Nanobody substitutions against a Bacteroidia DUF4783 protein

Target, a DUF4783 domain-containing protein from Bacteroidia bacterium: MKHLSSFTKCSALFALLMLANLSFALAQPNAKVENAFAAGDAAELALLFNSTVEIRILDEENVYAKQQAAVVLDTFFRKYSPSSFSVQHRNNRDNNSFIIGTLQCQSDSFRVSIFLKDSNATQKITQISISKAANF

Starting nanobody (VHH): EVQLVESGGGLVQAGGSLGLSCSASGLTSPLVSMGWYRQAPGKQREFVARIVEGGYKDYADTVKGRFTISRDNAKNTVYLQMNSLKPEDTAVYYCSSLDDDNNEYWGQGTLVTVSS

Co-folded model of the target and the binder:
């Protein structure tokens, strides 16, 4: 009796926690970013860009205006043809968040780090780093 | 076992400077980020600063411009240089880290006391 009641309560609590996590993920701009990387959709990413974005691709790092940042990313996506994006870390704290994952391409994979900051009640991408390996 | 060891805490006069360090040992996965939180007496623990792979640095608004986080990649060590210290900066400072397997680690804390 006690074990069955406790089991039922734990199952209901777990289901509520899973629903809360799903709703939180679906409401976050992080999902839009993740889907855009998986699809290689620079135009969709650009909707979330800050007015300037710092982009590092391998050994090349520059600060770009929003429109040029979209061109830089589109060029990368056309060269490597992404097929999926697997997220390894998400952090959503206060005014800042980051996503770190692996972008799978036809013959290559890349470690991608994406940083977002609150701006005018929305989160905007301020930095993207694309490398061959983790670089802490 | 993974251990984070803070050092550098102590007593300093207002307007002074103090450097903290935190070394991670016993890691089973590469680090993704390391950072600092602090807890003043009677208050909730609050974010201070972090450094994340790719070189991204993030600061709480209350310390921006006065504190600088940096890292030594070869030693899995981060530093917090605290300048222009105020009595409001008095707290226990905790190091935290995140590894590539999403494990979070915390140090035991180091006390910083800023006297008027």
């Amino acid at each position: 009796m006690k074990h069955l009641s406790s089991f039922t309560k734990c199952s209901a609590l777990f289901a509520l926690l899973m629903l809360a996590n799903l709703s939180f993920a679906l409401a976050q701009p992080n999902a839009k970013v993740e889907n855009a990387f998986a699809a290689g959709d620079a135009a969709e990413l650009a909707l979330l860009f800050n007015s300037t974005v710092e982009i590092r691709i391998l050994d090349e790092e520059n600060v770009y205006a929003k429109q040029q940042a979209a061109v830089v990313l589109d060029t990368f996506f056309r060269k490597y043809s992404p097929s999926s994006f697997s997220v390894q870390h998400r952090n959503n704290r206060d005014n800042n968040s980051f996503i770190i994952g692996t972008l799978q391409c036809q013959s290559d994979s890349f470690r991608v780090s994406i940083f977002l900051k609150d701006s005018n009640a929305t989160q905007k991408i301020t930095q993207i780093s694309i490398s061959k390996a983790a670089n802490f | 076992e993974v251990q984070l060891v803070e050092s550098g805490g102590g007593l300093v006069q207002a307007g002074g400077s103090l450097g903290l360090s935190c070394s991670a040992s016993g890691l089973t996965s590469p680090l993704v980020s390391m950072g600092w939180y602090r807890q003043a007496p009677g208050k909730q623990r609050e974010f201070v600063a972090r450094i994340v792979e790719g070189g991204y640095k993030d600061y709480a608004d209350t310390v921006k411009g006065r504190f600088t986080i940096s890292r030594d990649n070869a030693k899995n060590t981060v530093y917090l240089q605290m300048n222009s210290l105020k009595p409001e900066d008095t707290a226990v400072y905790y190091c935290s880290s995140l590894d590539d397997d999403n494990n979070e680690y915390w140090g035991q804390g180091t006390l910083v006391t800023v006297s008027s």

The site was a face of β-strands bearing the target's hydrophobic Phe98, Ile100 and Phe115, along with polar residues such as His89, Asn91, Arg111, Ser113 and Gln127, and bordered by a loop from Arg93 to Asn96. The starting nanobody met it mainly through CDR2 and CDR3, and also touched the target's C-terminal Phe136.

All structures were computed, and each outcome reflects a predicted interface score rather than a measured affinity. Residues are numbered sequentially along each chain, without an antibody numbering scheme. Substitutions always refer to the nanobody, and each candidate was built on, and compared with, the best design so far.

Candidate 1. R50H, in CDR2, scored below the starting design. Arg50 had lain against the target's Phe98 and hydrogen-bonded to Asn91, although it sat near the like-charged Arg93. Histidine kept only the Phe98 contact, and several nanobody residues lost touch with Phe136. The shorter side chain probably could not reach Asn91, and easing the charge repulsion did not compensate.

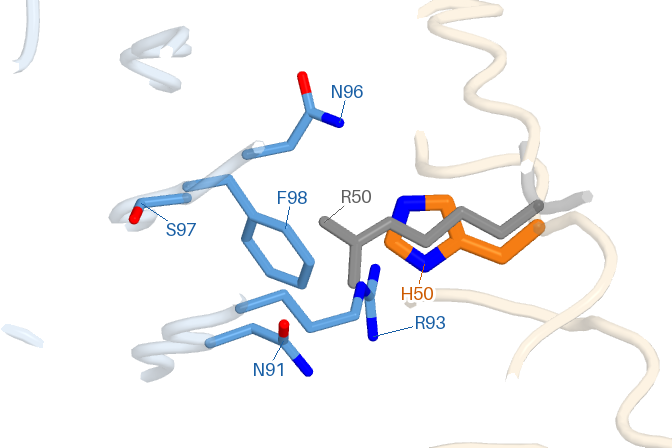
R50H near the target's Asn91, Arg93 and Phe98, with the old side chain in gray, the new one in orange and target residues in blue. Dashes in these pictures mark polar contacts in a single prediction; the discussion ignores those that don't recur across predictions.

Candidate 2. D100L, in CDR3, ranked far worse than the starting design. Asp100 had formed a salt bridge with the target's Arg111 and hydrogen bonds with His89. With leucine, which has neither charge nor side-chain hydrogen-bonding groups, the complex could not be modelled with confidence. This suggested that the carboxylate helped anchor the nanobody.

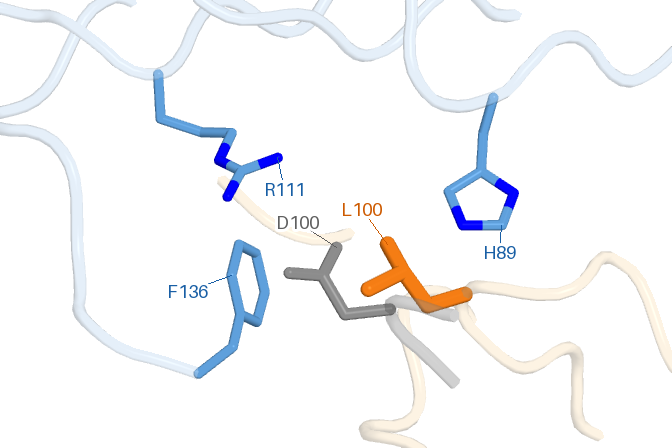
D100L with the target's His89, Arg111 and Phe136.

Candidate 3. L98S, also in CDR3, scored about level with the starting design and was not kept. Leu98 had only grazed the target's His89 and Phe98, and serine made no lasting contact, so there was apparently little to lose. The backbone of the nanobody's Gly54 gained a hydrogen bond to Gln127, while several contacts with Phe136 disappeared.

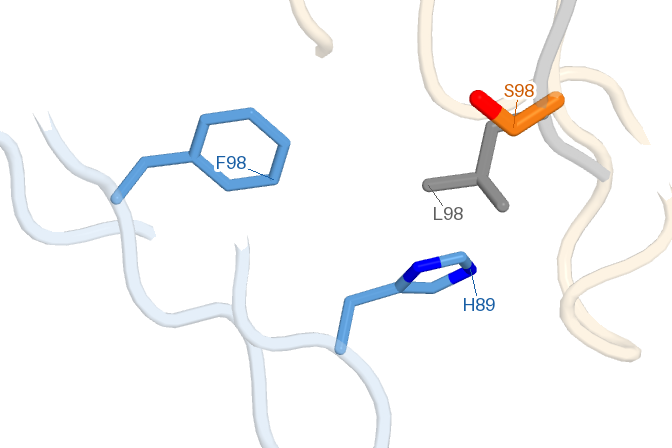
L98S beside the target's His89 and Phe98.

Candidate 4. I51W/Y56F, both in CDR2, was favored by the calculation and became the best design so far. Ile51 had touched the target's Phe136, whereas Trp51 had no stable partner on the target. Phe56 retained the tyrosine's contact with Phe115 but, lacking the hydroxyl, gave up a hydrogen bond to Asn96. The nanobody's Leu31 and Met34 also left Phe136, and its Glu53 lost a hydrogen bond to Ser113. These losses did not explain the gain, and neither substitution could be credited separately.

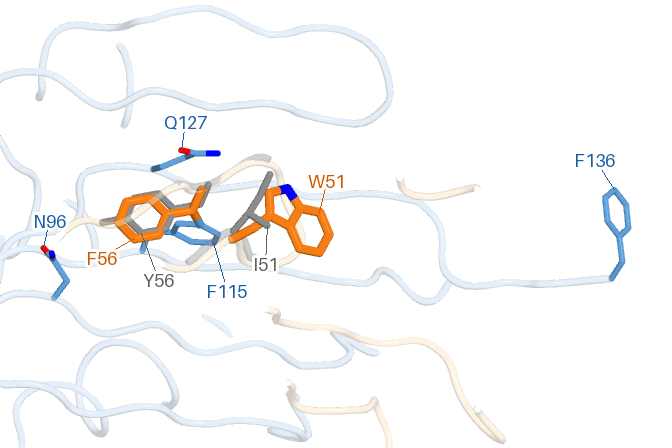
I51W/Y56F with the target's Asn96, Phe115, Gln127 and Phe136.

Candidate 5. L98Y was inferior by the score to candidate 4. In that design Leu98 rested against the target's His89. Tyrosine traded this contact for a hydrogen bond to Arg93, and new contacts appeared elsewhere with Ile100, Asp94 and His89. Since serine had been tolerated here, the cost more likely came from accommodating a large ring than from losing the leucine.

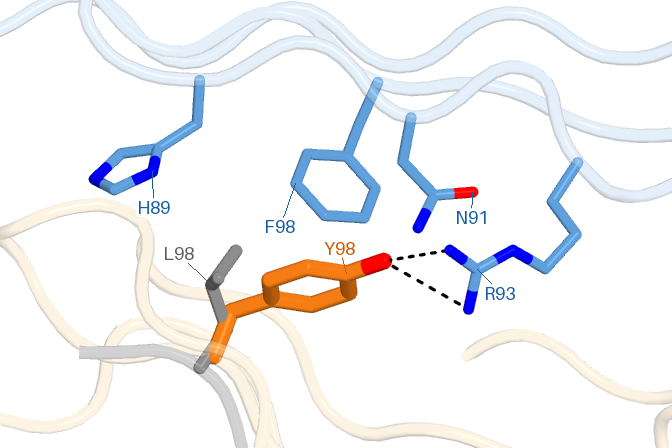
L98Y among the target's His89, Asn91, Arg93 and Phe98.

Candidate 6. The calculation disfavored D100Q relative to candidate 4. Aspartate's salt bridge to the target's Arg111 and its hydrogen bonds to His89 gave way to glancing contacts with both residues. Glutamine is polar but neutral, and longer than aspartate. Together with the leucine result, this implied that the position needed a well-placed negative charge and that polarity alone was insufficient.

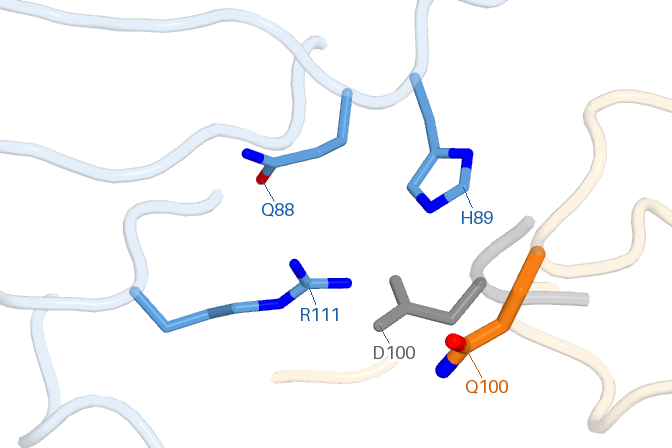
D100Q near the target's Gln88, His89 and Arg111.

Candidate 7. G54V, in CDR2, ranked worse than candidate 4. The glycine backbone had hydrogen-bonded to the target's Arg56, whereas valine merely brushed Arg56 and Ser129. The nanobody's Glu53 regained its bond to Ser113, but this was not enough. Glycine can adopt backbone angles that are unfavorable for other residues, and the loop may have depended on that freedom.

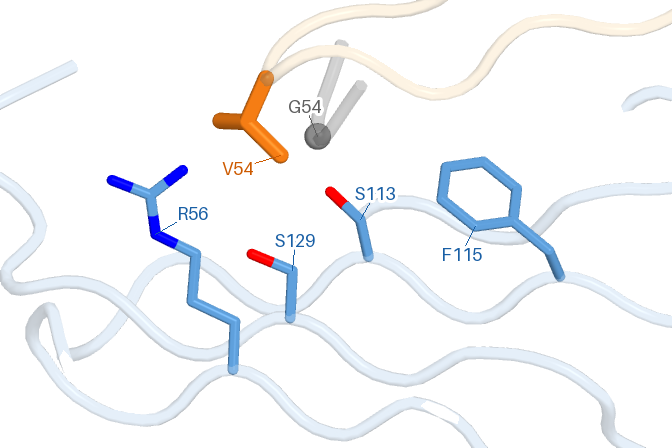
G54V with the target's Arg56, Ser113, Phe115 and Ser129.

Candidate 8. N102Q, in CDR3, scored above candidate 4 and replaced it as the best design so far. Asn102 had hydrogen-bonded to both the target's His89 and the backbone of Gln88. Glutamine kept only the bond to Gln88. Its extra methylene may have let the amide reach that backbone more comfortably, although the contacts alone did not account for the improvement.

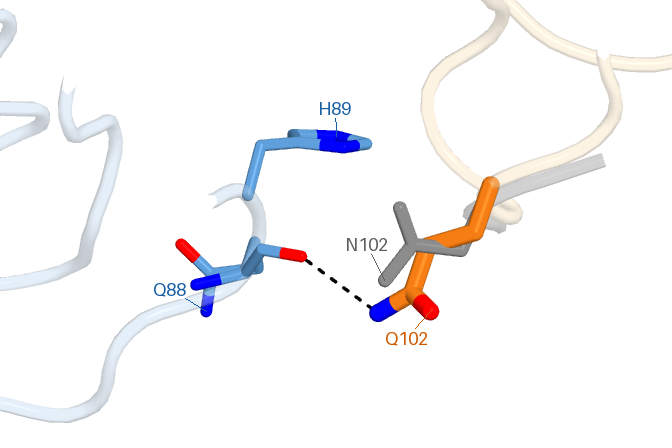
N102Q beside the target's Gln88 and His89.

Candidate 9. V52I, in CDR2, was superior by the score to candidate 8 and was carried forward as the best design so far. In candidate 8, Val52 had lain against the target's Phe98. Isoleucine reached Phe115 as well, and the neighboring Glu53 of the nanobody recovered its hydrogen bond to Ser113. One additional carbon probably filled the space beside the two aromatic rings more snugly while preserving valine's branched, nonpolar character.

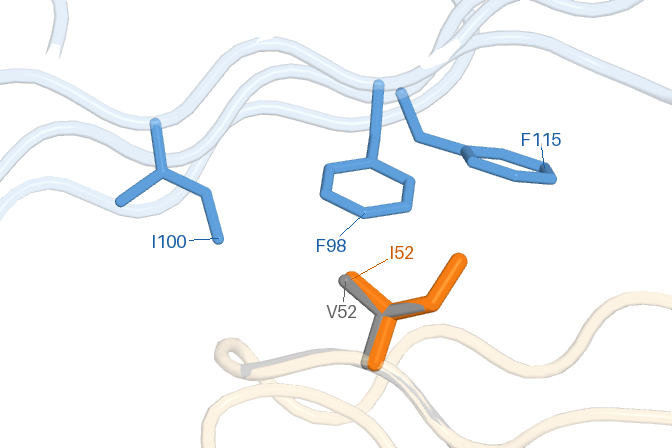
V52I with the target's Phe98, Ile100 and Phe115.

Candidate 10. F56H/Y59H, both in CDR2, scored far below candidate 9. By this stage Phe56 covered a broad patch of the target, from Ser113 to Phe115 and from Gln127 to Ser129. Histidine touched only Phe115 and Gln127 closely, while forming hydrogen bonds to Ser113 and Gln127. At position 59, a backbone hydrogen bond to the target's Asn95 vanished, as did the contact between that residue and framework Phe47. Reduced coverage of the strands was a plausible cause, but either substitution could have contributed.

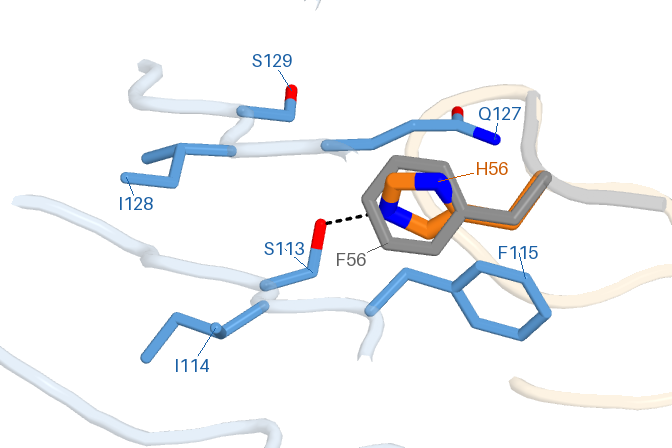
F56H over the target's Ser113 to Phe115 and Gln127 to Ser129.

Candidate 11. D58Y, in CDR2, was strongly disfavored against candidate 9. Asp58 had nestled against the target's Asn95, Asn96 and Phe115, hydrogen-bonding to both asparagines. Tyrosine still touched Asn96 and Phe115 but made neither bond. The nanobody's Arg50 also lost its bonds to Asn91 and the Asn96 backbone, and came close to the like-charged Arg93. The compact carboxylate seemed to support a polar network along the target loop that the bulky ring disrupted.

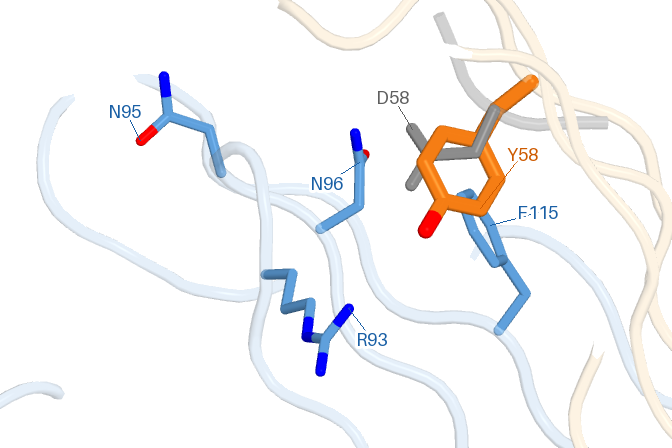
D58Y near the target's Arg93, Asn95, Asn96 and Phe115.

Candidate 12. F56T ranked far worse than candidate 9. The phenylalanine's broad footprint shrank to the target's Phe115 and Gln127, with a new hydrogen bond to the latter. Framework Tyr37 and Phe47 also lost close contacts with the target's Asp94 and Asn95, respectively. This single substitution supported the interpretation of candidate 10: the patch appeared to suit a large nonpolar ring, and added hydrogen bonds did not make up for lost coverage.

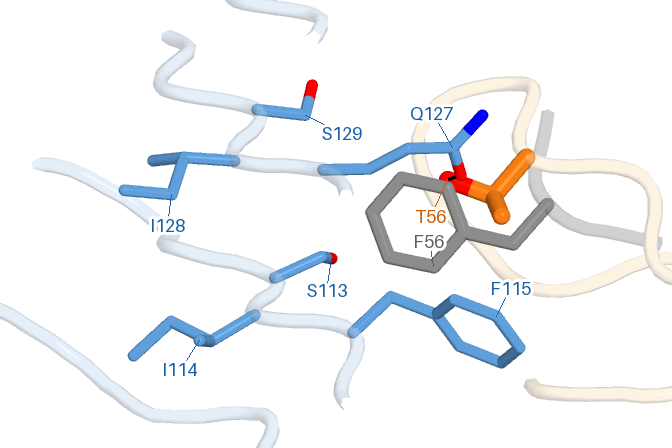
F56T over the target's Ser113 to Phe115 and Gln127 to Ser129.

Candidate 13. R50Y/Y59F, both in CDR2, proved far inferior by the score to candidate 9. There, Arg50 formed a salt bridge with the target's Asp94, hydrogen-bonded to Asn91 and the Asn96 backbone, and lay against Phe98. Tyrosine kept the Phe98 contact but exchanged the rest for contact and a hydrogen bond with Arg93. Phe59 lacked the backbone bond to Asn95, and framework contacts with the loop were lost too. The two effects could not be separated, but the result agreed with R50H in suggesting that a ring could not replace arginine's reach and charge.

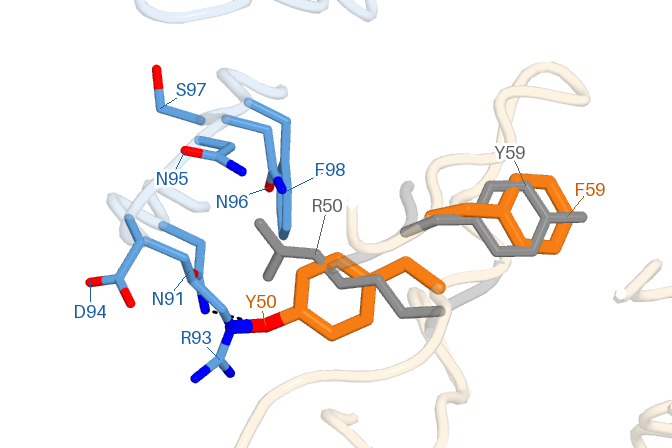
R50Y/Y59F with the target's Asn91 and the stretch from Arg93 to Phe98.

Candidate 14. V32Y/I52W, spanning CDR1 and CDR2, scored far below candidate 9. Both larger residues touched more of the target: Tyr32 added Phe98 to valine's contacts with His89 and Ile100, while Trp52 added Asn91 and Arg93 to isoleucine's contacts with Phe98 and Phe115. However, the nanobody's Arg50 lost its bonds to Asn91 and Asn96 and sat near Arg93. One or both rings may have crowded it out of position, and a new salt bridge from the nanobody's Asp58 to Lys117 did not offset the change.

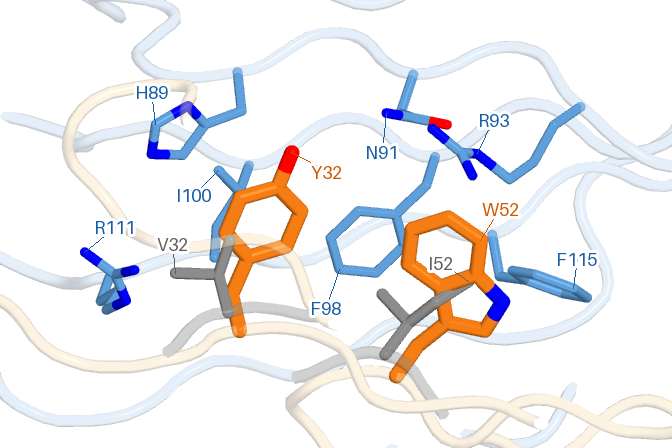
V32Y/I52W with target residues including His89, Asn91, Arg93, Phe98, Ile100 and Phe115.

Candidate 15. G54S/Q102S, spanning CDR2 and CDR3, ranked far worse than candidate 9. Gly54 had only skimmed the target's Ser129, whereas Ser54 made a backbone hydrogen bond to Arg56. Ser102 kept glutamine's bond to the Gln88 backbone and added one to His89. Elsewhere, the nanobody's Arg50 lost its bond to Asn91, Glu53 lost close contact with Arg111, and Phe47 left Asn95. These disturbances may have outweighed the new bonds. The outcome fitted a preference for glycine at 54 and glutamine at 102, without isolating either.

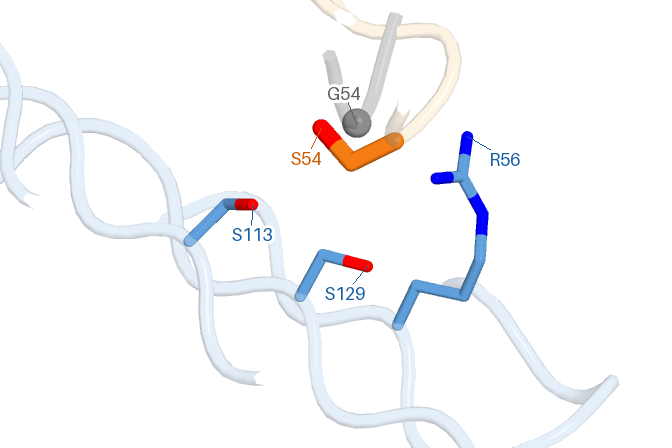
G54S near the target's Arg56, Ser113 and Ser129.

Candidate 16. The calculation strongly disfavored I52N compared with candidate 9. Isoleucine had spanned the target's Phe98 and Phe115. Asparagine kept Phe115, lost Phe98 and hydrogen-bonded to Gln127. The nanobody also shifted on the target, with its Val32 leaving His89 and its Phe47 leaving Asp94 and Asn95. An amide was probably a poor match for this hydrophobic center.

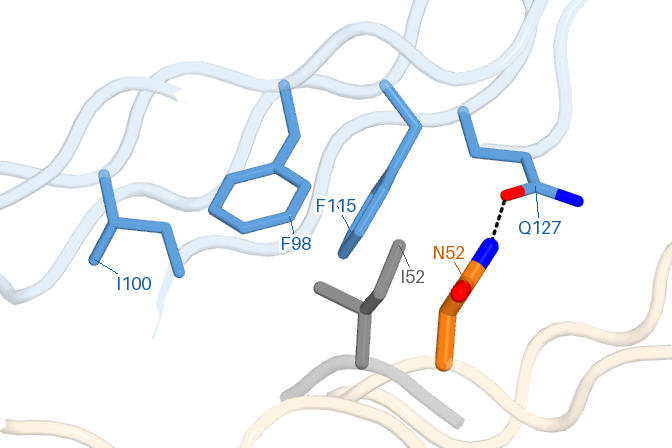
I52N with the target's Phe98, Ile100, Phe115 and Gln127.

The best design overall was candidate 9, carrying I51W/V52I/Y56F/N102Q. It ranked far better than the starting nanobody, and its interface was predicted with confidence.

Final sequence: EVQLVESGGGLVQAGGSLGLSCSASGLTSPLVSMGWYRQAPGKQREFVARWIEGGFKDYADTVKGRFTISRDNAKNTVYLQMNSLKPEDTAVYYCSSLDDDQNEYWGQGTLVTVSS

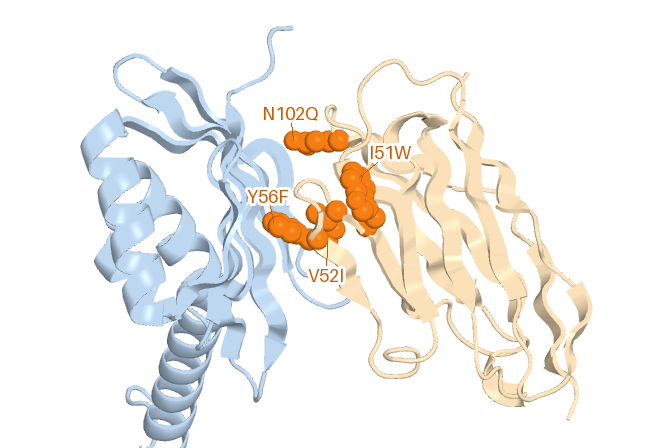
The whole final complex, with the target in pale blue, the nanobody in pale orange and the side chains that differ from the start as orange spheres.

Against this target, the predictions favored a close-fitting hydrophobic center in CDR2. Isoleucine at nanobody position 52 suited the target's Phe98 and Phe115, and phenylalanine at 56 covered the strands around Phe115 and Gln127. Trp51 arrived together with Phe56, but made no stable target contact and had no demonstrated role of its own.

Around that center, the predictions favored specific polar partners: the nanobody's Arg50 for the target's Asn91, Asp94 and Asn96, its Asp58 for Asn95 and Asn96, and its Asp100 for His89 and Arg111. Glutamine was preferred at 102, facing the Gln88 backbone, and glycine at 54. Salt bridges from the nanobody's Glu53 to Arg111 and from its Glu104 to Arg93 were also present, as were loop contacts from Tyr37 and Phe47, though none of these four positions was varied.

The changes to avoid, by these predictions, were small polar residues at 52 or 56, loss of the charge at 50, 58 or 100, tyrosine at 98, and large rings at 32 and 52 together. An extra hydrogen bond or a wider contact was seldom rewarded when it displaced the hydrophobic center or the polar network along the target's loop.